The starting design was a 121-residue nanobody modelled against a DUF493 domain-containing protein. All structures and binding effects described here were predicted by computation, and none was measured experimentally.

Target sequence: MDKKIEEFYERLKVELDNSNNWPAEYLFKFIVPTVDDNVMRVENAFDCMGAVIKTTKSKTGKFTSVSVDVTMKNADEIIAKYQEVGTIKGIVSL

Starting nanobody: EVQLVESGGGVVQPGGSLRLSCAASGFTDSFYAMNWYRQAAGIERELIARIRRDGDAYYVDSVKGRFTISRDNSENTMYLQMNSLRAEDTGLYYCAKLQINIASPSLYNIWGQGTLVTVSS

Predicted structure:
Amino acid sequence: MDKKIEEFYERLKVELDNSNNWPAEYLFKFIVPTVDDNVMRVENAFDCMGAVIKTTKSKTGKFTSVSVDVTMKNADEIIAKYQEVGTIKGIVSL
Amino acid sequence: EVQLVESGGGVVQPGGSLRLSCAASGFTDSFYAMNWYRQAAGIERELIARIRRDGDAYYVDSVKGRFTISRDNSENTMYLQMNSLRAEDTGLYYCAKLQINIASPSLYNIWGQGTLVTVSS
């Protein structure tokens, strides 16, 4: 049942490796509902990594864009971050 | 949003040259590789060249030595220099860029509208 998700991440790993030689800077872009501790949860996922994080609220204030510029060691580390923050209800990754 | 616009196609005799351009706009990019595909009549699109952000390039065998892919990251533009053109190079040429949607999840190409290259004597 989770085979389609496994196939997605397997393909994502291939395409990440096609896009860059690691280690390299990687730009994560997330949009989260501006409720609870969602922004802090994204920020905490990148603690102690030397990440440069910028946040911008939407015009209505209902959503916050979180950009994370950080050096990633390999595609697996990038995928692990997508999986970690992907548990945030209502999150969109760009 | 991300938009790709190809240009530079035209009619050329065998042995001639063309330079294609792919102008990109709306990028906020986690994937830095850009691709050229071509589509001959009645055939599926085929990848012919890829360039990474650092300039590292890949080519299929049918174009190696004749085509050169390059990019200008300051202009968000990719180029395909096509030399020693042959009749079998005739087709629609598309640039493409991979996009991710984690929520779906999905990986999909953003395509331009294509530019026509005709090689005829």

Residues are numbered sequentially along each chain, not by an antibody scheme. The nanobody's third binding loop, CDR3, lay across a largely helical surface, where its Leu98, Ile100, Ile102, Pro105 and Leu107 covered target Phe8, Arg11, Leu12, Glu15, Tyr82 and Ser93. CDR2 met the polar target stretch from Asp17 to Asn21. In CDR1, Thr28 rested against target Lys29, Ala33 against Ser19, and Phe31 against Leu12, Glu15 and Leu16. Each variant was built from and compared with the best design so far, termed the reference.

## Variant 1: positions 28 and 105

Thr28 to Asp with Pro105 to Leu was predicted to be beneficial. Asp28 replaced simple packing on target Lys29 with a salt bridge, and Leu105 reached target Lys4 and Ile5 besides the Phe8 that proline had touched. Charge pairing, wider nonpolar contact or both may have outweighed a lost backbone hydrogen bond from binder Leu107 to target Arg11. This variant became the reference.

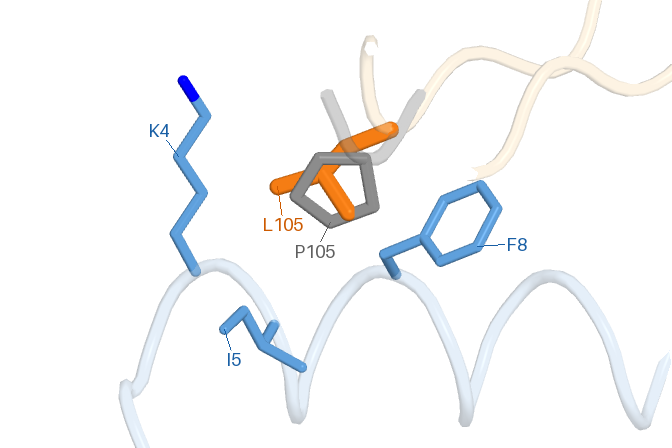
Pro105 to Leu, with the old side chain in gray, the new in orange, and target Lys4, Ile5 and Phe8 in blue. Only one of the repeated predictions is pictured each time, with dashes for its possible hydrogen bonds; only those that persist from model to model count as bonds in the text.

## Variant 2: position 56

Asp56 to Ser was predicted to be neutral and was not kept. Serine preserved the hydrogen bond to target Asn21, suggesting that it needed no charge, although binder Arg52 lost its bonds to target Asp17 and Asn21.

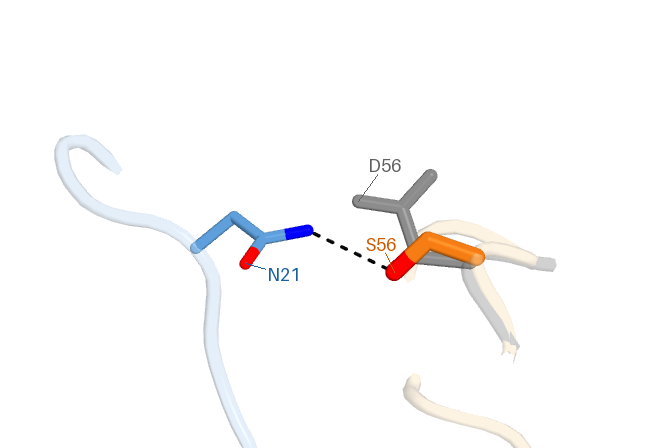
Asp56 to Ser beside target Asn21, with the old binder superposed on the new pose.

## Variant 3: position 29

Asp29 to Phe, predicted to be beneficial, gave the next reference. Aspartate had grazed target Leu27, while phenylalanine made no stable target contact. The benefit may have been indirect, since binder Phe31 gained packing on target Asp69, and binder Ile102 on target Tyr9.

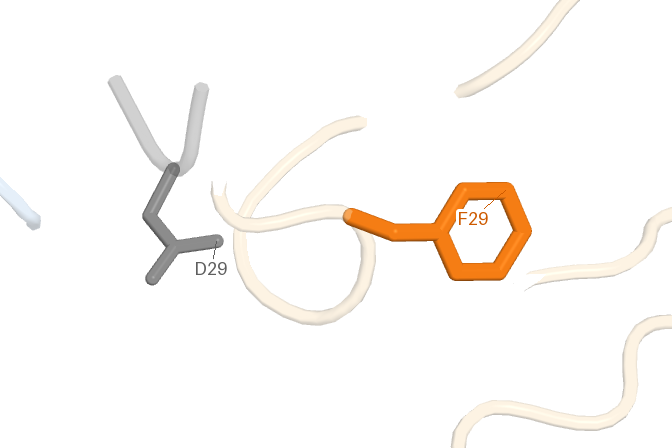
Asp29 to Phe, with the old binder superposed and no target residue near enough to draw.

## Variant 4: positions 102 and 107

Combining Ile102 to Trp with Leu107 to Gln was predicted to be strongly deleterious. Tryptophan touched more of the target but lacked isoleucine's backbone hydrogen bond with target Ser93. The polar glutamine kept target Arg11 while losing the nonpolar Phe8 and Leu12. Either loss could have been responsible.

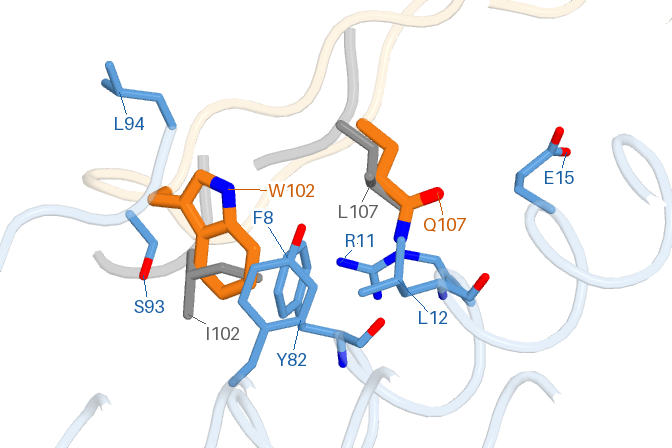
Ile102 to Trp and Leu107 to Gln among target Phe8, Arg11, Leu12, Tyr82 and Ser93.

## Variant 5: positions 32 and 56

For Tyr32 to Phe with Asp56 to Glu, the predicted effect was deleterious. Phe32 gave up faint contacts with target Leu27 and Lys29, while Glu56 still bonded to target Asn21. These small differences did not clearly explain the result.

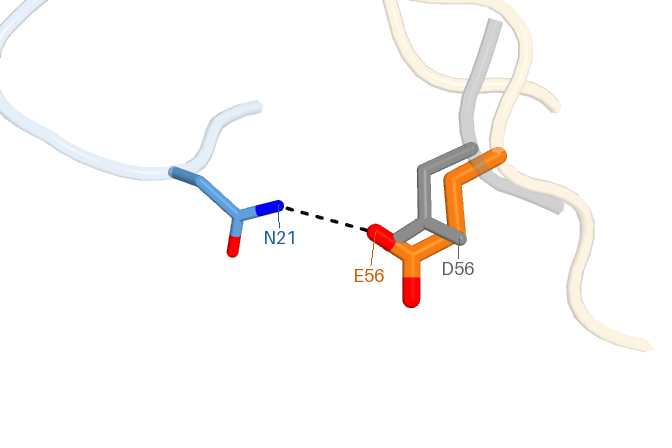
Asp56 to Glu beside target Asn21.

## Variant 6: position 105

Leu105 to Ile was predicted to be deleterious. Both isomers lay against target Lys4, Ile5 and Phe8, but binder Ile102 lost contact with target Tyr9. Branching nearer the backbone may have suited the loop less well.

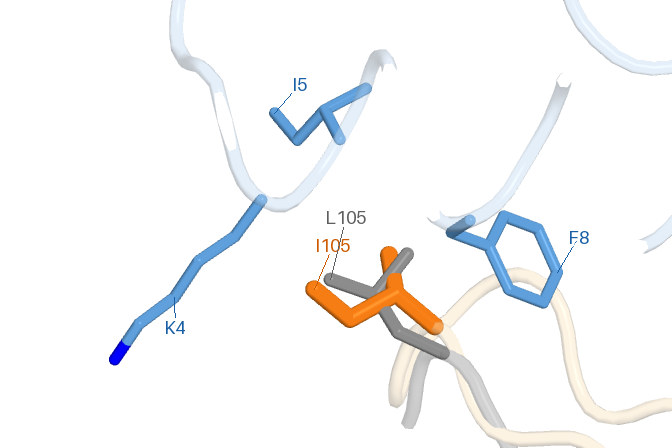
Leu105 to Ile beside target Lys4, Ile5 and Phe8.

## Variant 7: positions 35, 101 and 105

Together, Asn35 to Tyr, Asn101 to Asp and Leu105 to Gly were predicted to be deleterious. Tyr35 and Asp101 only brushed the target, and glycine surrendered leucine's packing on target Lys4, Ile5 and Phe8. Binder Ile102 also lost target Tyr9 and its backbone bond with Ser93, suggesting a looser CDR3.

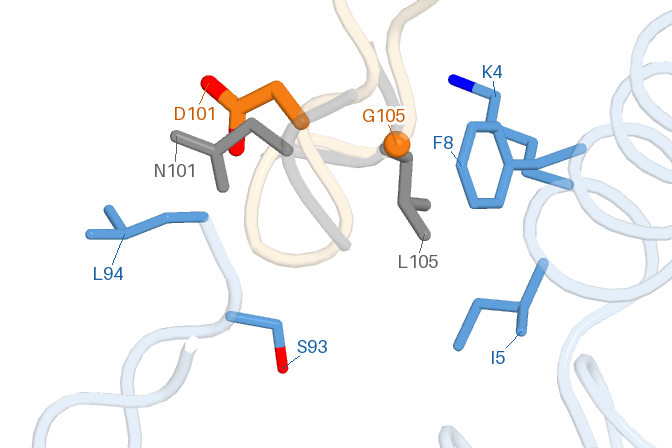
Leu105 to Gly and Asn101 to Asp with target Lys4, Ile5, Phe8, Ser93 and Leu94.

## Variant 8: positions 98 and 105

Pairing Leu98 to Ala with Leu105 to Gly was predicted to be deleterious. Alanine still met target Glu15, whereas Gly105 merely grazed target Phe8. Binder Ile102 and Leu107 lost target Tyr9 and Leu12, respectively, so reduced nonpolar packing was a plausible cause.

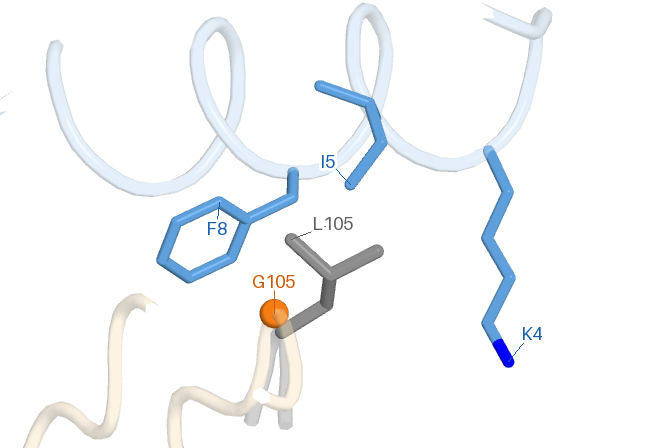
Leu105 to Gly beside target Lys4, Ile5 and Phe8.

## Variant 9: positions 50, 56 and 101

Arg50 to Val, Asp56 to Tyr and Asn101 to Asp had a strongly deleterious predicted effect. Position 50 shifted from target Asn18 to Ser19, and the bulky Tyr56 lost the hydrogen bond to target Asn21. Binder Ile102 again lost target Tyr9 and the Ser93 bond, so the damage may have spanned both loops.

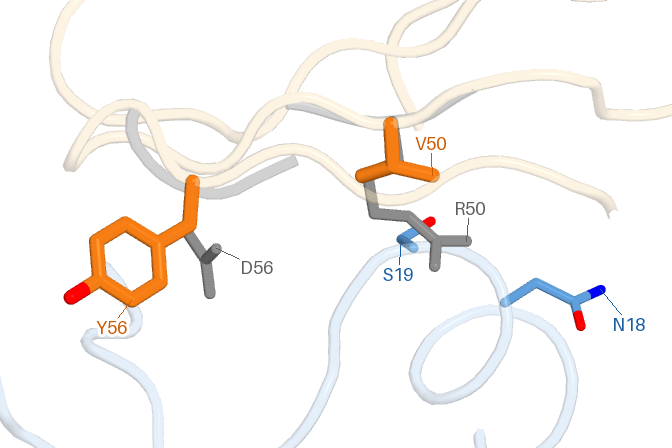
Arg50 to Val and Asp56 to Tyr near target Asn18 and Ser19, with the old binder superposed.

## Variant 10: positions 52 and 101

Arg52 to Ile with Asn101 to Ser was predicted to be neutral, leaving the reference unchanged. Isoleucine forfeited arginine's hydrogen bonds to target Asp17, Asn18 and Asn21 but stayed against Ser19 and Asn20, which perhaps sufficed. Ser101 remained peripheral. Binder Ile102 lost target Tyr9 here too, so that loss did not always bring a penalty.

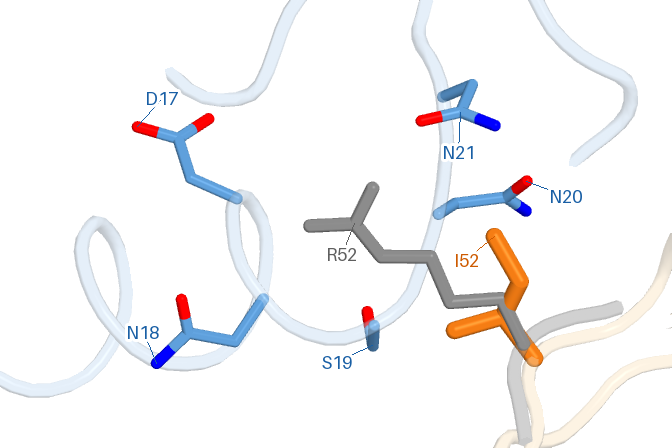
Arg52 to Ile along target Asp17 through Asn21.

## Variant 11: positions 105 and 107

Mutating Leu105 to Trp and Leu107 to Asp was predicted to be strongly deleterious. Tryptophan covered target Ile5, Phe8 and Tyr9, while Asp107 formed a salt bridge with target Arg11 but left Phe8 and Leu12. The new charge pair apparently could not replace nonpolar packing, though binder Arg53 also lost its salt bridge to target Glu25.

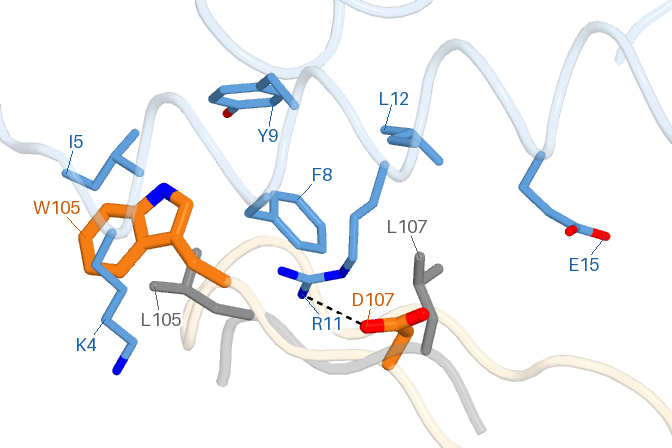
Leu105 to Trp and Leu107 to Asp among target Ile5, Phe8, Tyr9, Arg11 and Leu12.

## Variant 12: positions 33, 56 and 105

The combination of Ala33 to Pro, Asp56 to Arg and Leu105 to Gly was predicted to be strongly deleterious. Pro33 lost target Ser19, Arg56 no longer bonded to target Asn21, and Gly105 scarcely reached the target helix. Weakening all three loops probably contributed to the large penalty.

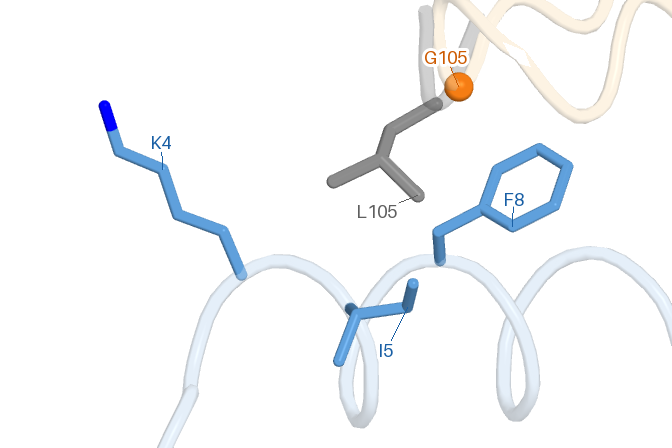
Leu105 to Gly near target Lys4, Ile5 and Phe8.

## Variant 13: position 31

Phe31 to Tyr was predicted to be neutral and was not retained. Both rings rested on target Leu27 and Asp69, and tyrosine added a hydrogen bond to Asp69. That bond may only have repaid the cost of removing water from the polar groups.

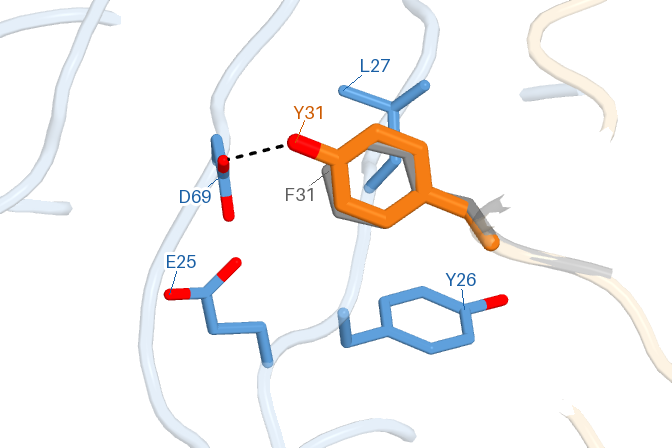
Phe31 to Tyr with target Glu25, Tyr26, Leu27 and Asp69.

## Variant 14: positions 28, 54 and 101

Asp28 to Ile, Asp54 to Ser and Asn101 to Asp were jointly predicted to be deleterious. The uncharged Ile28 lost the salt bridge with target Lys29, whereas Ser54 gave up only a glancing contact with target Asn21. As in the other Asp101 variants, binder Ile102 lost its backbone bond with target Ser93, offering a second possible cause.

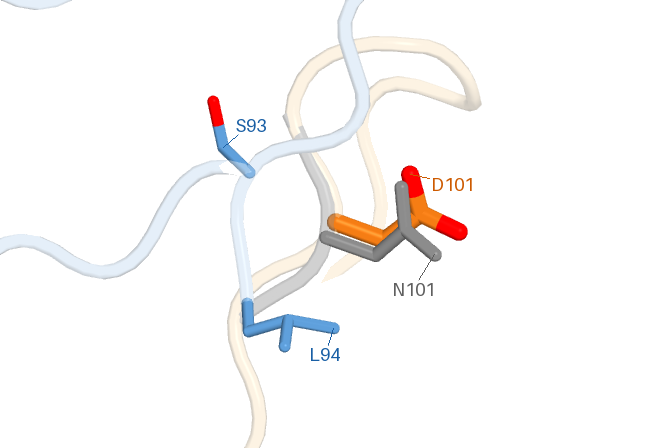
Asn101 to Asp near target Ser93 and Leu94.

## Variant 15: positions 98 and 106

The predicted effect of Leu98 to Phe with Ser106 to Gly was neutral, and the reference stood. Position 98 stayed against target Glu15 and position 106 still skimmed target Phe8. Binder Ile100 exchanged target Leu12 for Tyr82 and Leu94, seemingly an even trade.

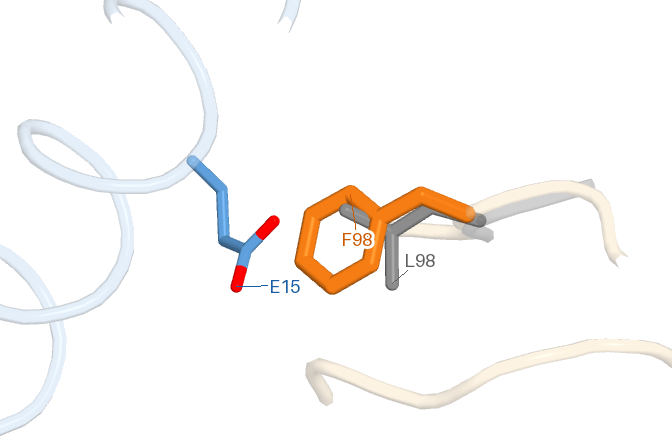
Leu98 to Phe beside target Glu15.

## Variant 16: positions 105 and 107

Leu105 to Val with Leu107 to Gly was predicted to be strongly deleterious. The leucines had covered target Lys4, Ile5, Phe8, Arg11 and Leu12. The variant could not be placed reliably on the target, so lost packing was a reasonable but unconfirmed explanation.

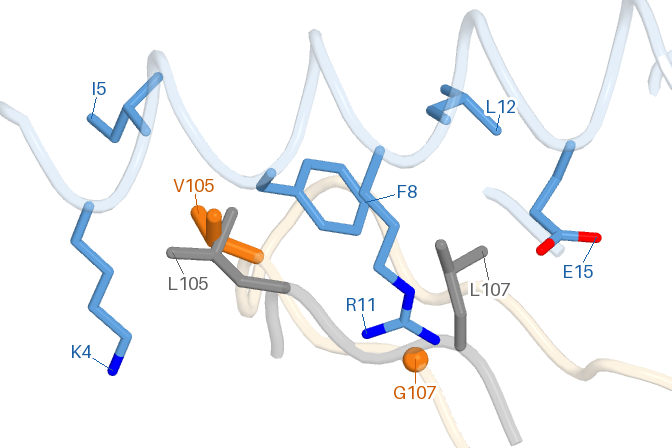
Leu105 to Val and Leu107 to Gly with target Lys4, Ile5, Phe8, Arg11 and Leu12.

## Variant 17: position 105

On its own, Leu105 to Gly was predicted to be deleterious. Packing on target Lys4, Ile5 and Phe8 shrank to a light touch on Phe8, and binder Ile102 lost target Tyr9. This isolated the value of leucine, probably as a nonpolar cover for the helix.

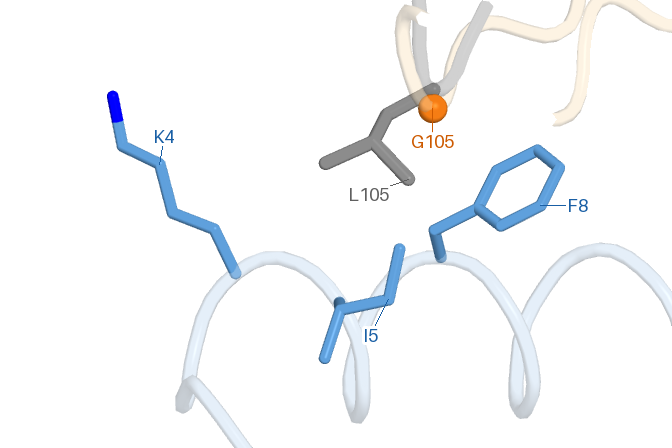
Leu105 to Gly facing target Lys4, Ile5 and Phe8.

## Variant 18: positions 54, 56 and 99

Asp54 to Ser, Asp56 to Ser and Gln99 to Glu were together predicted to be beneficial, and all were kept. Ser56 preserved the bond to target Asn21, while positions 54 and 99 lost faint contacts with target Asn21 and Leu94. Binder Ala103 gained packing on target Val92 and a backbone hydrogen bond with Ser93. Better seating of CDR3 may explain the gain, but no single mutation could be credited.

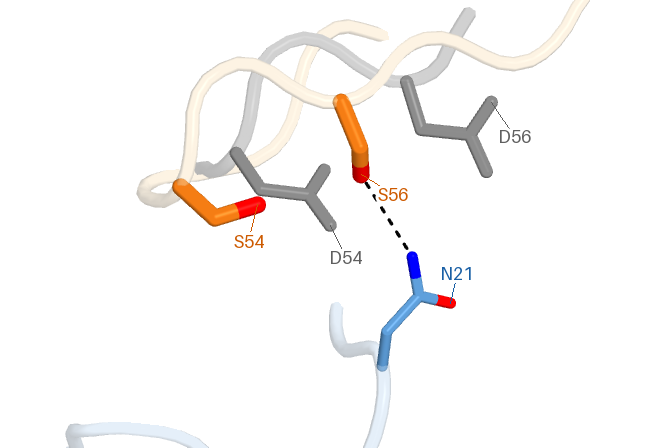
Asp56 to Ser and Asp54 to Ser near target Asn21.

## The resulting interface

Variant 18 was the best design overall and was predicted to be far better than the start. It carried Thr28 to Asp, Asp29 to Phe, Asp54 to Ser, Asp56 to Ser, Gln99 to Glu and Pro105 to Leu, and its interface was modelled with confidence.

Final nanobody: EVQLVESGGGVVQPGGSLRLSCAASGFDFSFYAMNWYRQAAGIERELIARIRRSGSAYYVDSVKGRFTISRDNSENTMYLQMNSLRAEDTGLYYCAKLEINIASLSLYNIWGQGTLVTVSS

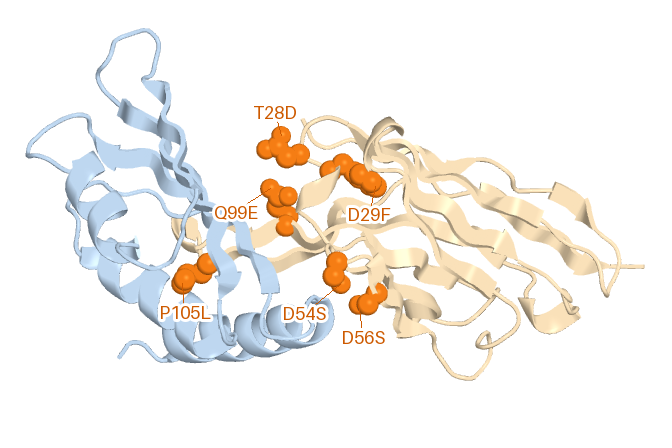
The final complex, with the target pale blue, the binder pale orange and side chains differing from the start as orange spheres.

The predictions favored a nonpolar CDR3, with Ile100, Ile102, Leu105 and Leu107 covering the surface around target Phe8 and Leu12, and the backbones of binder Ile102 and Ala103 bonded to target Ser93. Around this core, they favored designs with an acidic residue at 28 opposite target Lys29, Arg53 opposite target Glu25 and Asp69, and a short polar side chain at 56 for target Asn21. Phenylalanine was preferred to aspartate at binder position 29 despite lacking steady contact, while positions 31, 52 and 98 tolerated some change.

The predictions disfavored glycine or isoleucine at binder position 105. With less certainty, because these mutations came in combinations, they also disfavored polar residues or glycine at 107, tryptophan at 102, aspartate at 101 and larger side chains at 56.